Redesigning a minibinder against a cyanobacterial Peptidase S1

The surface this binder covers is a patch of strands and loops on Peptidase S1 from Cyanophyceae, where leucine, phenylalanine and proline side chains lie among arginines. The binder has 68 residues and four helices. Every structure here is computed, and every verdict on binding comes from a prediction, with nothing measured.

The target, possibly one domain of the protein: MHPRPILTFGAIAALMPLWASSGAIAQSRPNPVVYSSGVTLFEDITLTPNFTPNPATVRGLSGGNQAASDMVQSTQSSTGLCNGFINDQPDHTMVLTQPFPYLSLQVQSRQDTTLIVRDQDGNTWCNDNYQTFSPAIIGEWAAGTYRIWVGGISPRQSAPYVITLSETPETAANPVSPSTIPQLQR

The starting binder: SLIYYLANADEEDKEEFLEILREAYSGDQYDDFFDELDDLVEEYEKETDDEDEVKRIKSHIKEFREEL

Modelled complex:
Amino acid sequence: MHPRPILTFGAIAALMPLWASSGAIAQSRPNPVVYSSGVTLFEDITLTPNFTPNPATVRGLSGGNQAASDMVQSTQSSTGLCNGFINDQPDHTMVLTQPFPYLSLQVQSRQDTTLIVRDQDGNTWCNDNYQTFSPAIIGEWAAGTYRIWVGGISPRQSAPYVITLSETPETAANPVSPSTIPQLQR
Amino acid sequence: SLIYYLANADEEDKEEFLEILREAYSGDQYDDFFDELDDLVEEYEKETDDEDEVKRIKSHIKEFREEL
């Protein structure tokens, strides 16, 4: 099977000056994502501050057969519980090209989901219930590469979801106060 | 998980998924996606002993391929 045609934005976008006043372009469509047991359908994404559209969205299919706590080797993180069941492979890879003083990552689905994020150094953040709604990890994010899993509450349970990525509280899918938001730490 | 979703999708799930694919892909991208999915299912078939599950997955892939 061949990978998708060369993305018209990838190489060209890498040549643009980083200090330009124009906002970053969110590259959320389409991505070939093929994994042996945990194919995510849709998107890896690269974000630079002031990206458009804001919010950006990526889609996927939740769930898997591996306990999240086994992968993380913990039942908790600084942002919440590491519950649920995930694929072996991450559902998305997100690259943040620069630090974000505020970024909201929220998951919405018709079914209960859980959210696991791990950076390139192995730091892990989990959340399964943000303010009694959908999972979210919100706060200050360092530049880096983040692997994202969206899990189900039961083994092999799967449903479509949308991740909403917002750089400002007023554009977040569920508006929140930054002063009450768990911080993503490096 | 695409495999588990395809194994257990009901009619409402299938319509929602078709809509998602139409938003994400166009033209030859559908064929590329489904060819890669066929490879994934072939590998999954080696790992599972649930033949009915594999049949359901393949049936759903065929349906989606024909709709797109």

The first mutant puts aspartate in place of Tyr4, which rests on the target's Gly64, Asn65 and Arg156, and phenylalanine in place of Tyr5, which lies against its Leu61, Ser158 and Pro160. In this model, the pair appears to improve binding, and both are kept. Asp4 forms a salt bridge with Arg156, while Phe5 additionally reaches Ala159. The binder shifts, bringing its Asp10 and Asp13 into hydrogen bonds with the target's Gln111. Charge pairing and a less polar ring may both help.

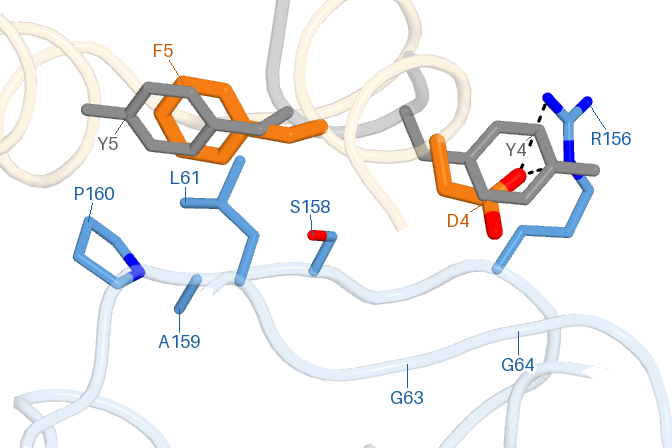
Asp4 and Phe5 near the target's Leu61, Arg156 and Pro160, with old side chains gray, new ones orange and target residues blue. In every panel, a dashed line is a polar contact in that particular model; the text counts only contacts that most of the models share.

Next, glutamine replaces Ala24, which touches the target's Val39, and phenylalanine replaces Glu36, which grazes its Tyr35. Predicted binding is about the same, so neither stays. Gln24 hydrogen-bonds to Val39's backbone and Phe36 meets the target's Pro32, apparently for no net gain.

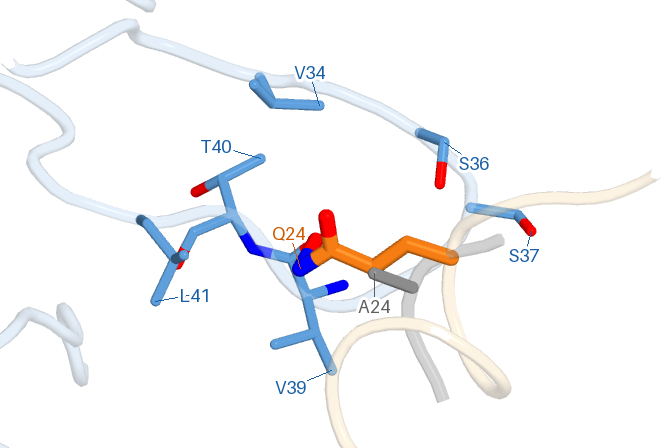
Glutamine in place of Ala24, near the target's Val39, Thr40 and Leu41.

Ser1 hydrogen-bonds through its backbone to the target's Ser62, Gly63 and Ser158, and Asn8 bonds to the backbone of its Arg156. Introducing tryptophan and aspartate, respectively, sharply decreases predicted affinity. The model cannot place this binder reliably. Tryptophan may crowd the terminus, or aspartate may lack the hydrogen-bond donor that asparagine supplies.

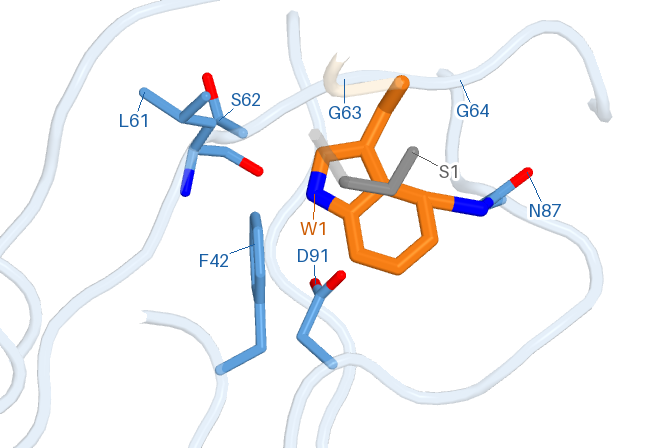
Tryptophan in place of Ser1, near the target's Ser62, Gly63 and Asn87.

Phenylalanine goes in place of both Tyr25, which brushes the target's Ser37, and Gln29, which has no lasting contact. This mutant is predicted to underperform the best design so far. Neither ring settles on the target, and the contacts leave the loss unexplained.

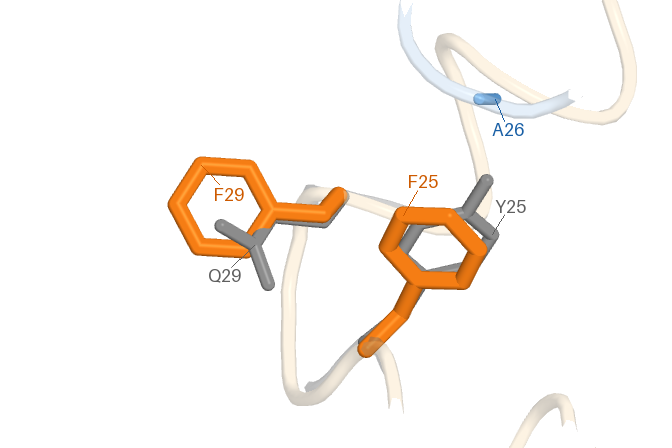
Phe25 and Phe29 overlaid on the old binder, with the target's Ala26.

Serine now replaces Ala24, beside the target's Val39, and methionine replaces Leu40, which skims its Leu7. The modelled interaction keeps its strength, and neither substitution is retained. Ser24 trades Val39 for a hydrogen bond to the target's Arg59, perhaps an even exchange, while Met40 finds no partner.

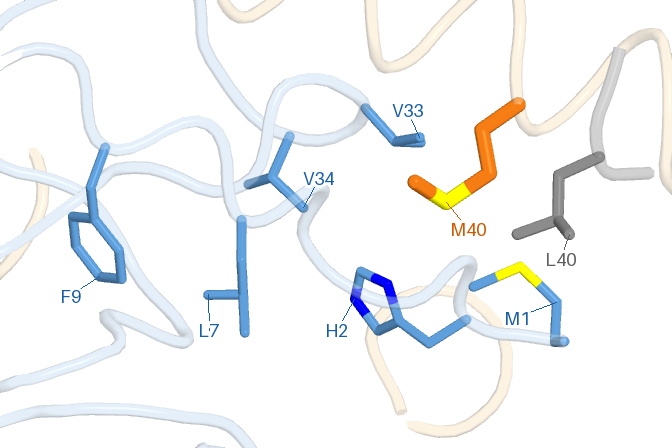
Methionine in place of Leu40, near the target's Leu7 and Phe9.

Another mutant has asparagine in place of Ser1, with its backbone bonds to the target, and tyrosine in place of Glu36, at the fringe of the target's Tyr35. In this model, binding appears weaker. Asn1 bonds to the target's Leu61, Ser62, Asn87 and Ser158, and Tyr36 reaches its Leu7 and Ser36. However, the backbone-to-backbone bonds at the terminus disappear, as does Asn8's bond to Arg156, which may outweigh the additions.

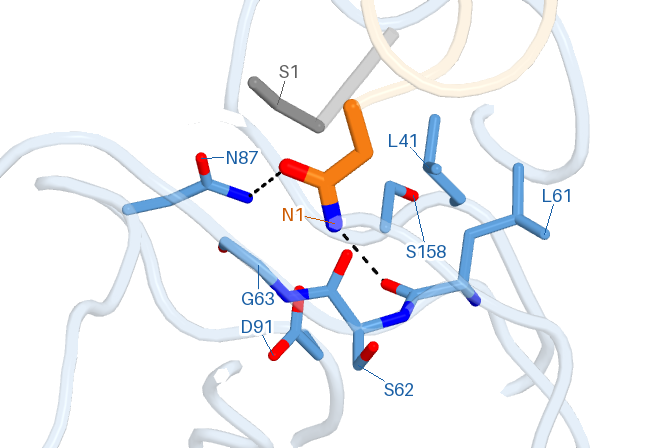
Asparagine in place of Ser1, near the target's Leu61, Ser62 and Asn87.

Alanine takes the place of Asp4, salt-bridged to the target's Arg156, and phenylalanine that of Glu23, just within reach of its Arg59. This one is expected to bind far worse, and no dependable pose emerges. Both substitutions remove an acid near an arginine, so either could be responsible.

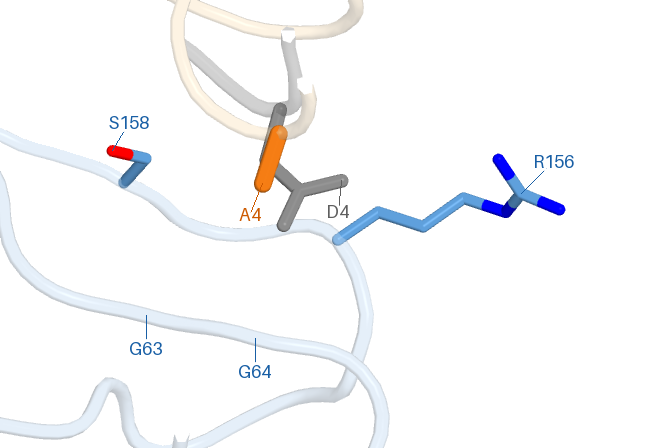
Alanine in place of Asp4, near the target's Arg156 and Ser158.

Glu16 pairs with the target's Arg110 and leans on its Pro160, while Tyr44 hydrogen-bonds to its Arg156. Introducing aspartate and glutamate, respectively, lowers predicted affinity. Asp16 keeps both partners, but Glu44 loses hold of the target, and the bonds from Asn8 to Arg156 and Asp10 to Gln111 vanish. An acid near an arginine does not guarantee a salt bridge.

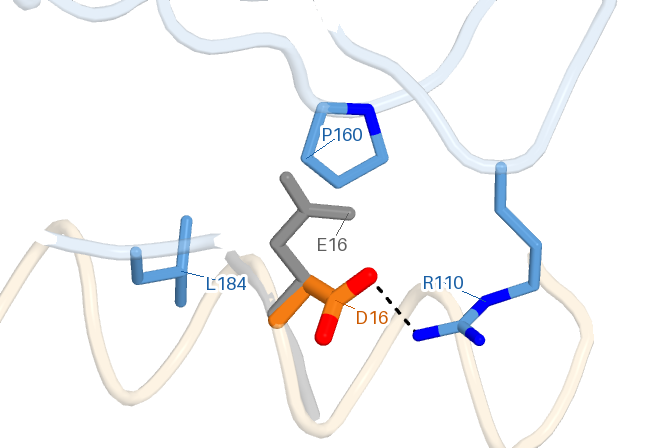
Asp16 overlaid on the old binder, with the target's Arg110 and Pro160.

Tryptophan goes in place of Leu2, which sits on the target's Leu61, and glutamine in place of Asp4, partner to its Arg156. The mutant falls behind the best design so far in the prediction. Trp2 spreads onto the target's Leu41 and Phe42, and Gln4 turns to its Gly64 and Asn65. Arg156 loses its salt bridges to both Asp4 and Glu53, and the binder's Phe17 leaves Leu61, plausibly costing more than the larger ring adds.

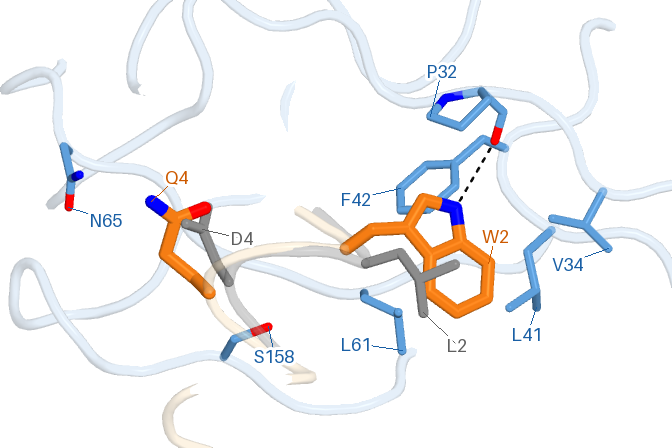
Trp2 and Gln4 overlaid on the old binder, with the target's Leu41, Phe42, Leu61 and Asn65.

Aspartate replaces Ala24, next to the target's Val39, and asparagine replaces Asp32, which has no regular partner. The modelled interaction gains strength, and both substitutions carry forward. Asp24 hydrogen-bonds to the target's Thr40, while Asn32 only grazes its Ser37. Since the glutamine and serine mutants at position 24 brought no gain, negative charge near the target's Arg59 may matter, though Asn32 could contribute.

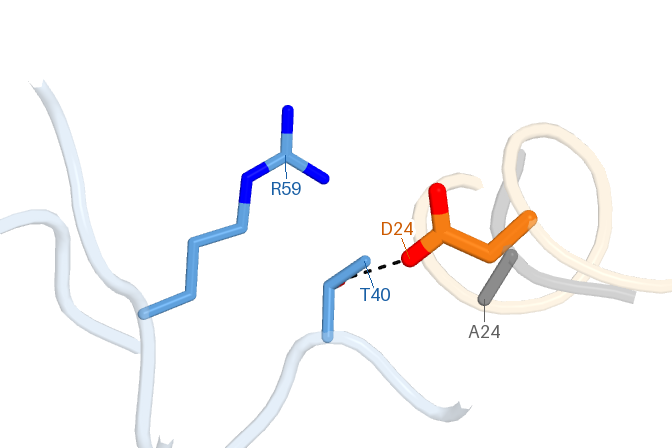
Asp24 overlaid on the old binder, with the target's Thr40 and Arg59.

Next comes methionine in place of Ile20, which lies against the target's Arg59, with glycine in place of Asp28, which is clear of the target. In this model, binding appears better, and both are adopted. Met20 adds the target's Leu41 and Pro160, and Asp24 now forms a salt bridge with Arg59, although Asp10 lets go of Gln111. The longer, flexible side chain probably fits this hydrophobic patch well; Gly28 could act only indirectly.

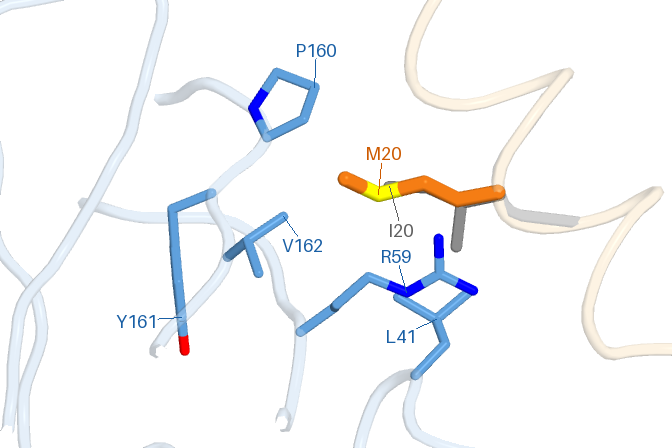
Met20 overlaid on the old binder, with the target's Leu41, Arg59 and Pro160.

Glutamine replaces Tyr25, now skimming the target's Leu41 and Phe42, and methionine replaces Asn32, now out of contact. Predicted binding hardly moves, so the best design so far stands. Gln25 touches the target's Gly38 and Met32 its Ser36 and Ser37, peripheral contacts that seem to offer little.

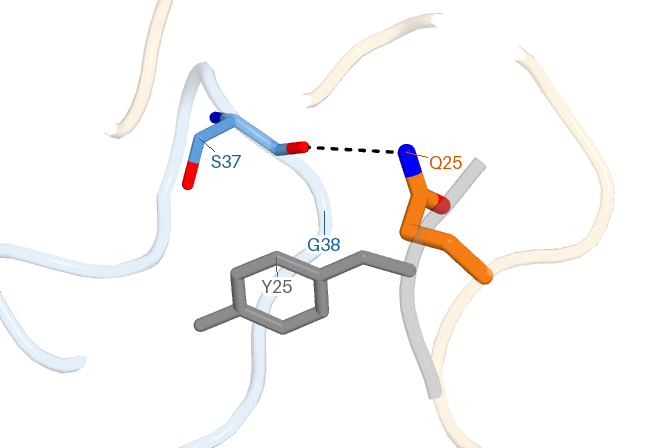
Gln25 overlaid on the old binder, with the target's Ser37 and Gly38.

In the binder's fourth helix, neither Ile61 nor Glu66 holds a contact with the target. Introducing valine and lysine, respectively, increases predicted affinity, and both stay. The pose shifts, but the new residues also remain off the interface, so contacts do not explain the gain.

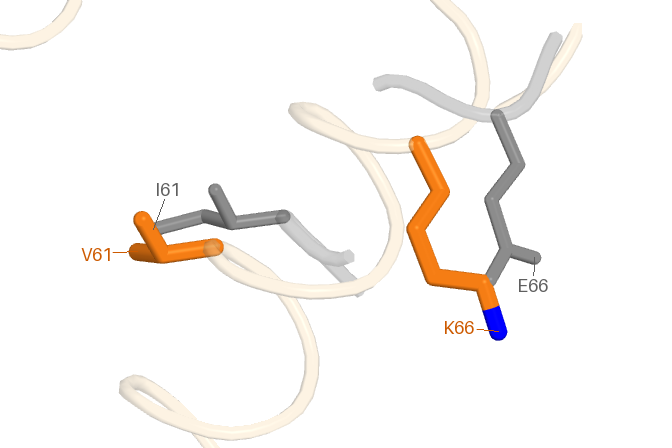
Valine in place of Ile61 and lysine in place of Glu66, with no target residue close enough to draw.

Alanine goes in place of Phe17, nestled against the target's Leu41, Phe42 and Leu61, and tryptophan in place of Glu36, loosely beside its Leu7 and Phe9. The mutant is predicted to fall far short of the best design so far. Ala17 scarcely reaches Leu61 and Pro160, Trp36 only brushes the target's Val33, and Met20 and Asp24 slip off Leu41. Removing the ring probably hollows out the hydrophobic center.

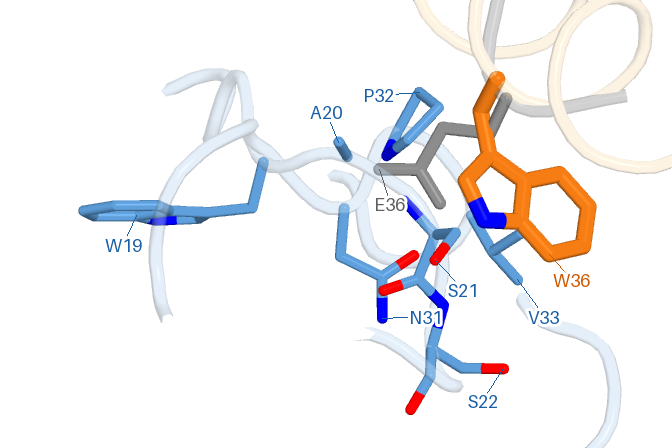
Trp36 overlaid on the old binder, with the target's Pro32 and Val33.

Tyrosine returns in place of Phe5, which covers the target's Leu61, Ser158, Ala159 and Pro160, while alanine replaces Glu16, also on Pro160. The modelled interaction loses a great deal of strength. Tyr5 misses Ala159, Ala16 touches the target's Arg110 instead of Pro160, and Phe17 leaves Phe42. The hydroxyl may suit this site poorly, though losing glutamate could matter as much.

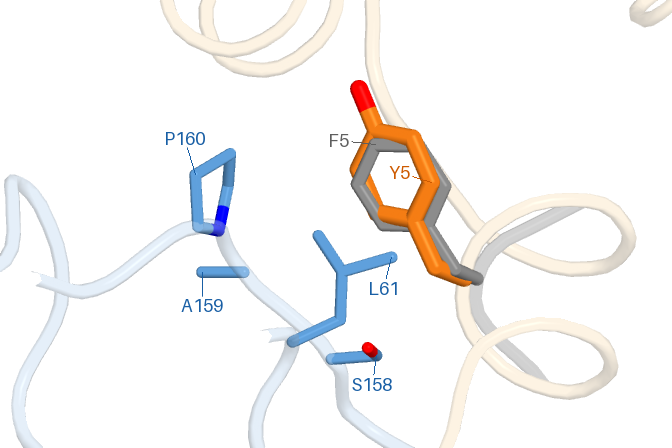
Tyrosine in place of Phe5, near the target's Leu61, Ala159 and Pro160.

Tryptophan replaces Asp13, which engages the target's Arg110, Gln111 and Pro160, and glutamine replaces Glu53, salt-bridged to its Arg156. In this model, binding appears much worse. Trp13 lies on Arg110, Gln111 and the target's Ala159, Gln53 drops out of contact, and Ser1 loses backbone bonds. Glu16 picks up Arg110, but apparently cannot make up for the missing acids.

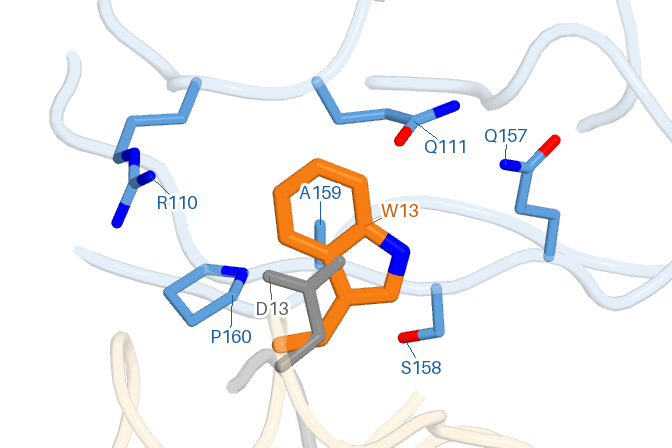
Tryptophan in place of Asp13, near the target's Arg110, Gln111 and Ala159.

Isoleucine goes in place of both Phe5, spanning the target's Leu61 and Pro160, and Leu40, now away from the interface. This mutant is expected to bind far worse. Ile5 only grazes Leu61 and Ser158, Ile40 stays out of contact, and Ser1 and Asp4 loosen their hold. A branched side chain probably cannot cover what the flat ring does.

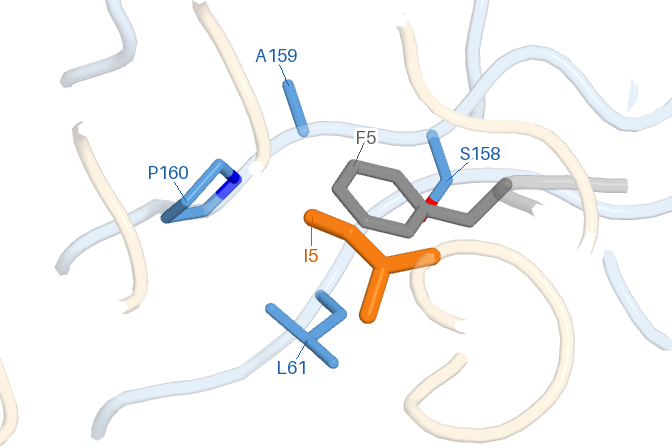
Isoleucine in place of Phe5, near the target's Leu61, Ser158 and Pro160.

Phe17 rests on the target's Leu41, Phe42 and Leu61, while Glu36 skirts its Leu7 and Phe9. Introducing methionine and aspartate, respectively, decreases predicted affinity. Met17 keeps both leucines but loses Phe42, and Asp36 has no partner. The drop is smaller than in the Ala17 mutant, consistent with methionine partly filling the ring's space.

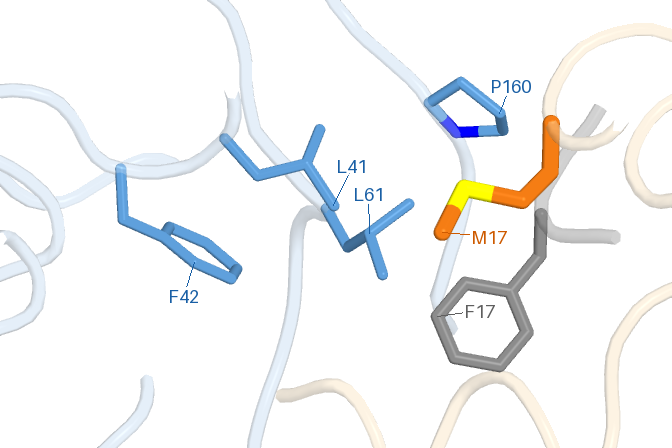
Methionine in place of Phe17, near the target's Leu41, Phe42 and Leu61.

The best design overall carries Asp4, Phe5, Met20, Asp24, Gly28, Asn32, Val61 and Lys66. It is predicted to bind far better than the starting binder, with a confidently modelled interface.

Its sequence: SLIDFLANADEEDKEEFLEMLREDYSGGQYDNFFDELDDLVEEYEKETDDEDEVKRIKSHVKEFRKEL

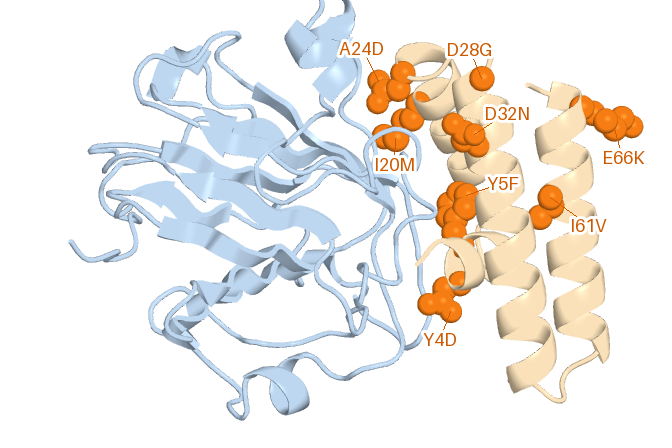
The final complex, with the target pale blue, the binder pale orange and side chains that differ from the start as orange spheres.

For this target, the predictions favor a hydrophobic center ringed by acids, although paired substitutions leave each residue's share uncertain. In the center, they favor phenylalanine at binder positions 5 and 17 and methionine at 20, covering the target's Leu41, Phe42, Leu61 and Pro160. Around it, Asp4, Glu53 and the hydrogen-bonding Tyr44 hold the target's Arg156; Asp10, Glu12 and Asp13 meet its Arg110; and Glu23 and Asp24 meet its Arg59. A small Ser1 keeps backbone bonds to the target's Ser62 and Gly63, and Asn8 bonds to Arg156's backbone. The predictions argue against shrinking the central rings, neutralizing the acids that pair with arginines, enlarging the first residue, or chasing peripheral contacts with aromatic side chains at binder positions 29 and 36.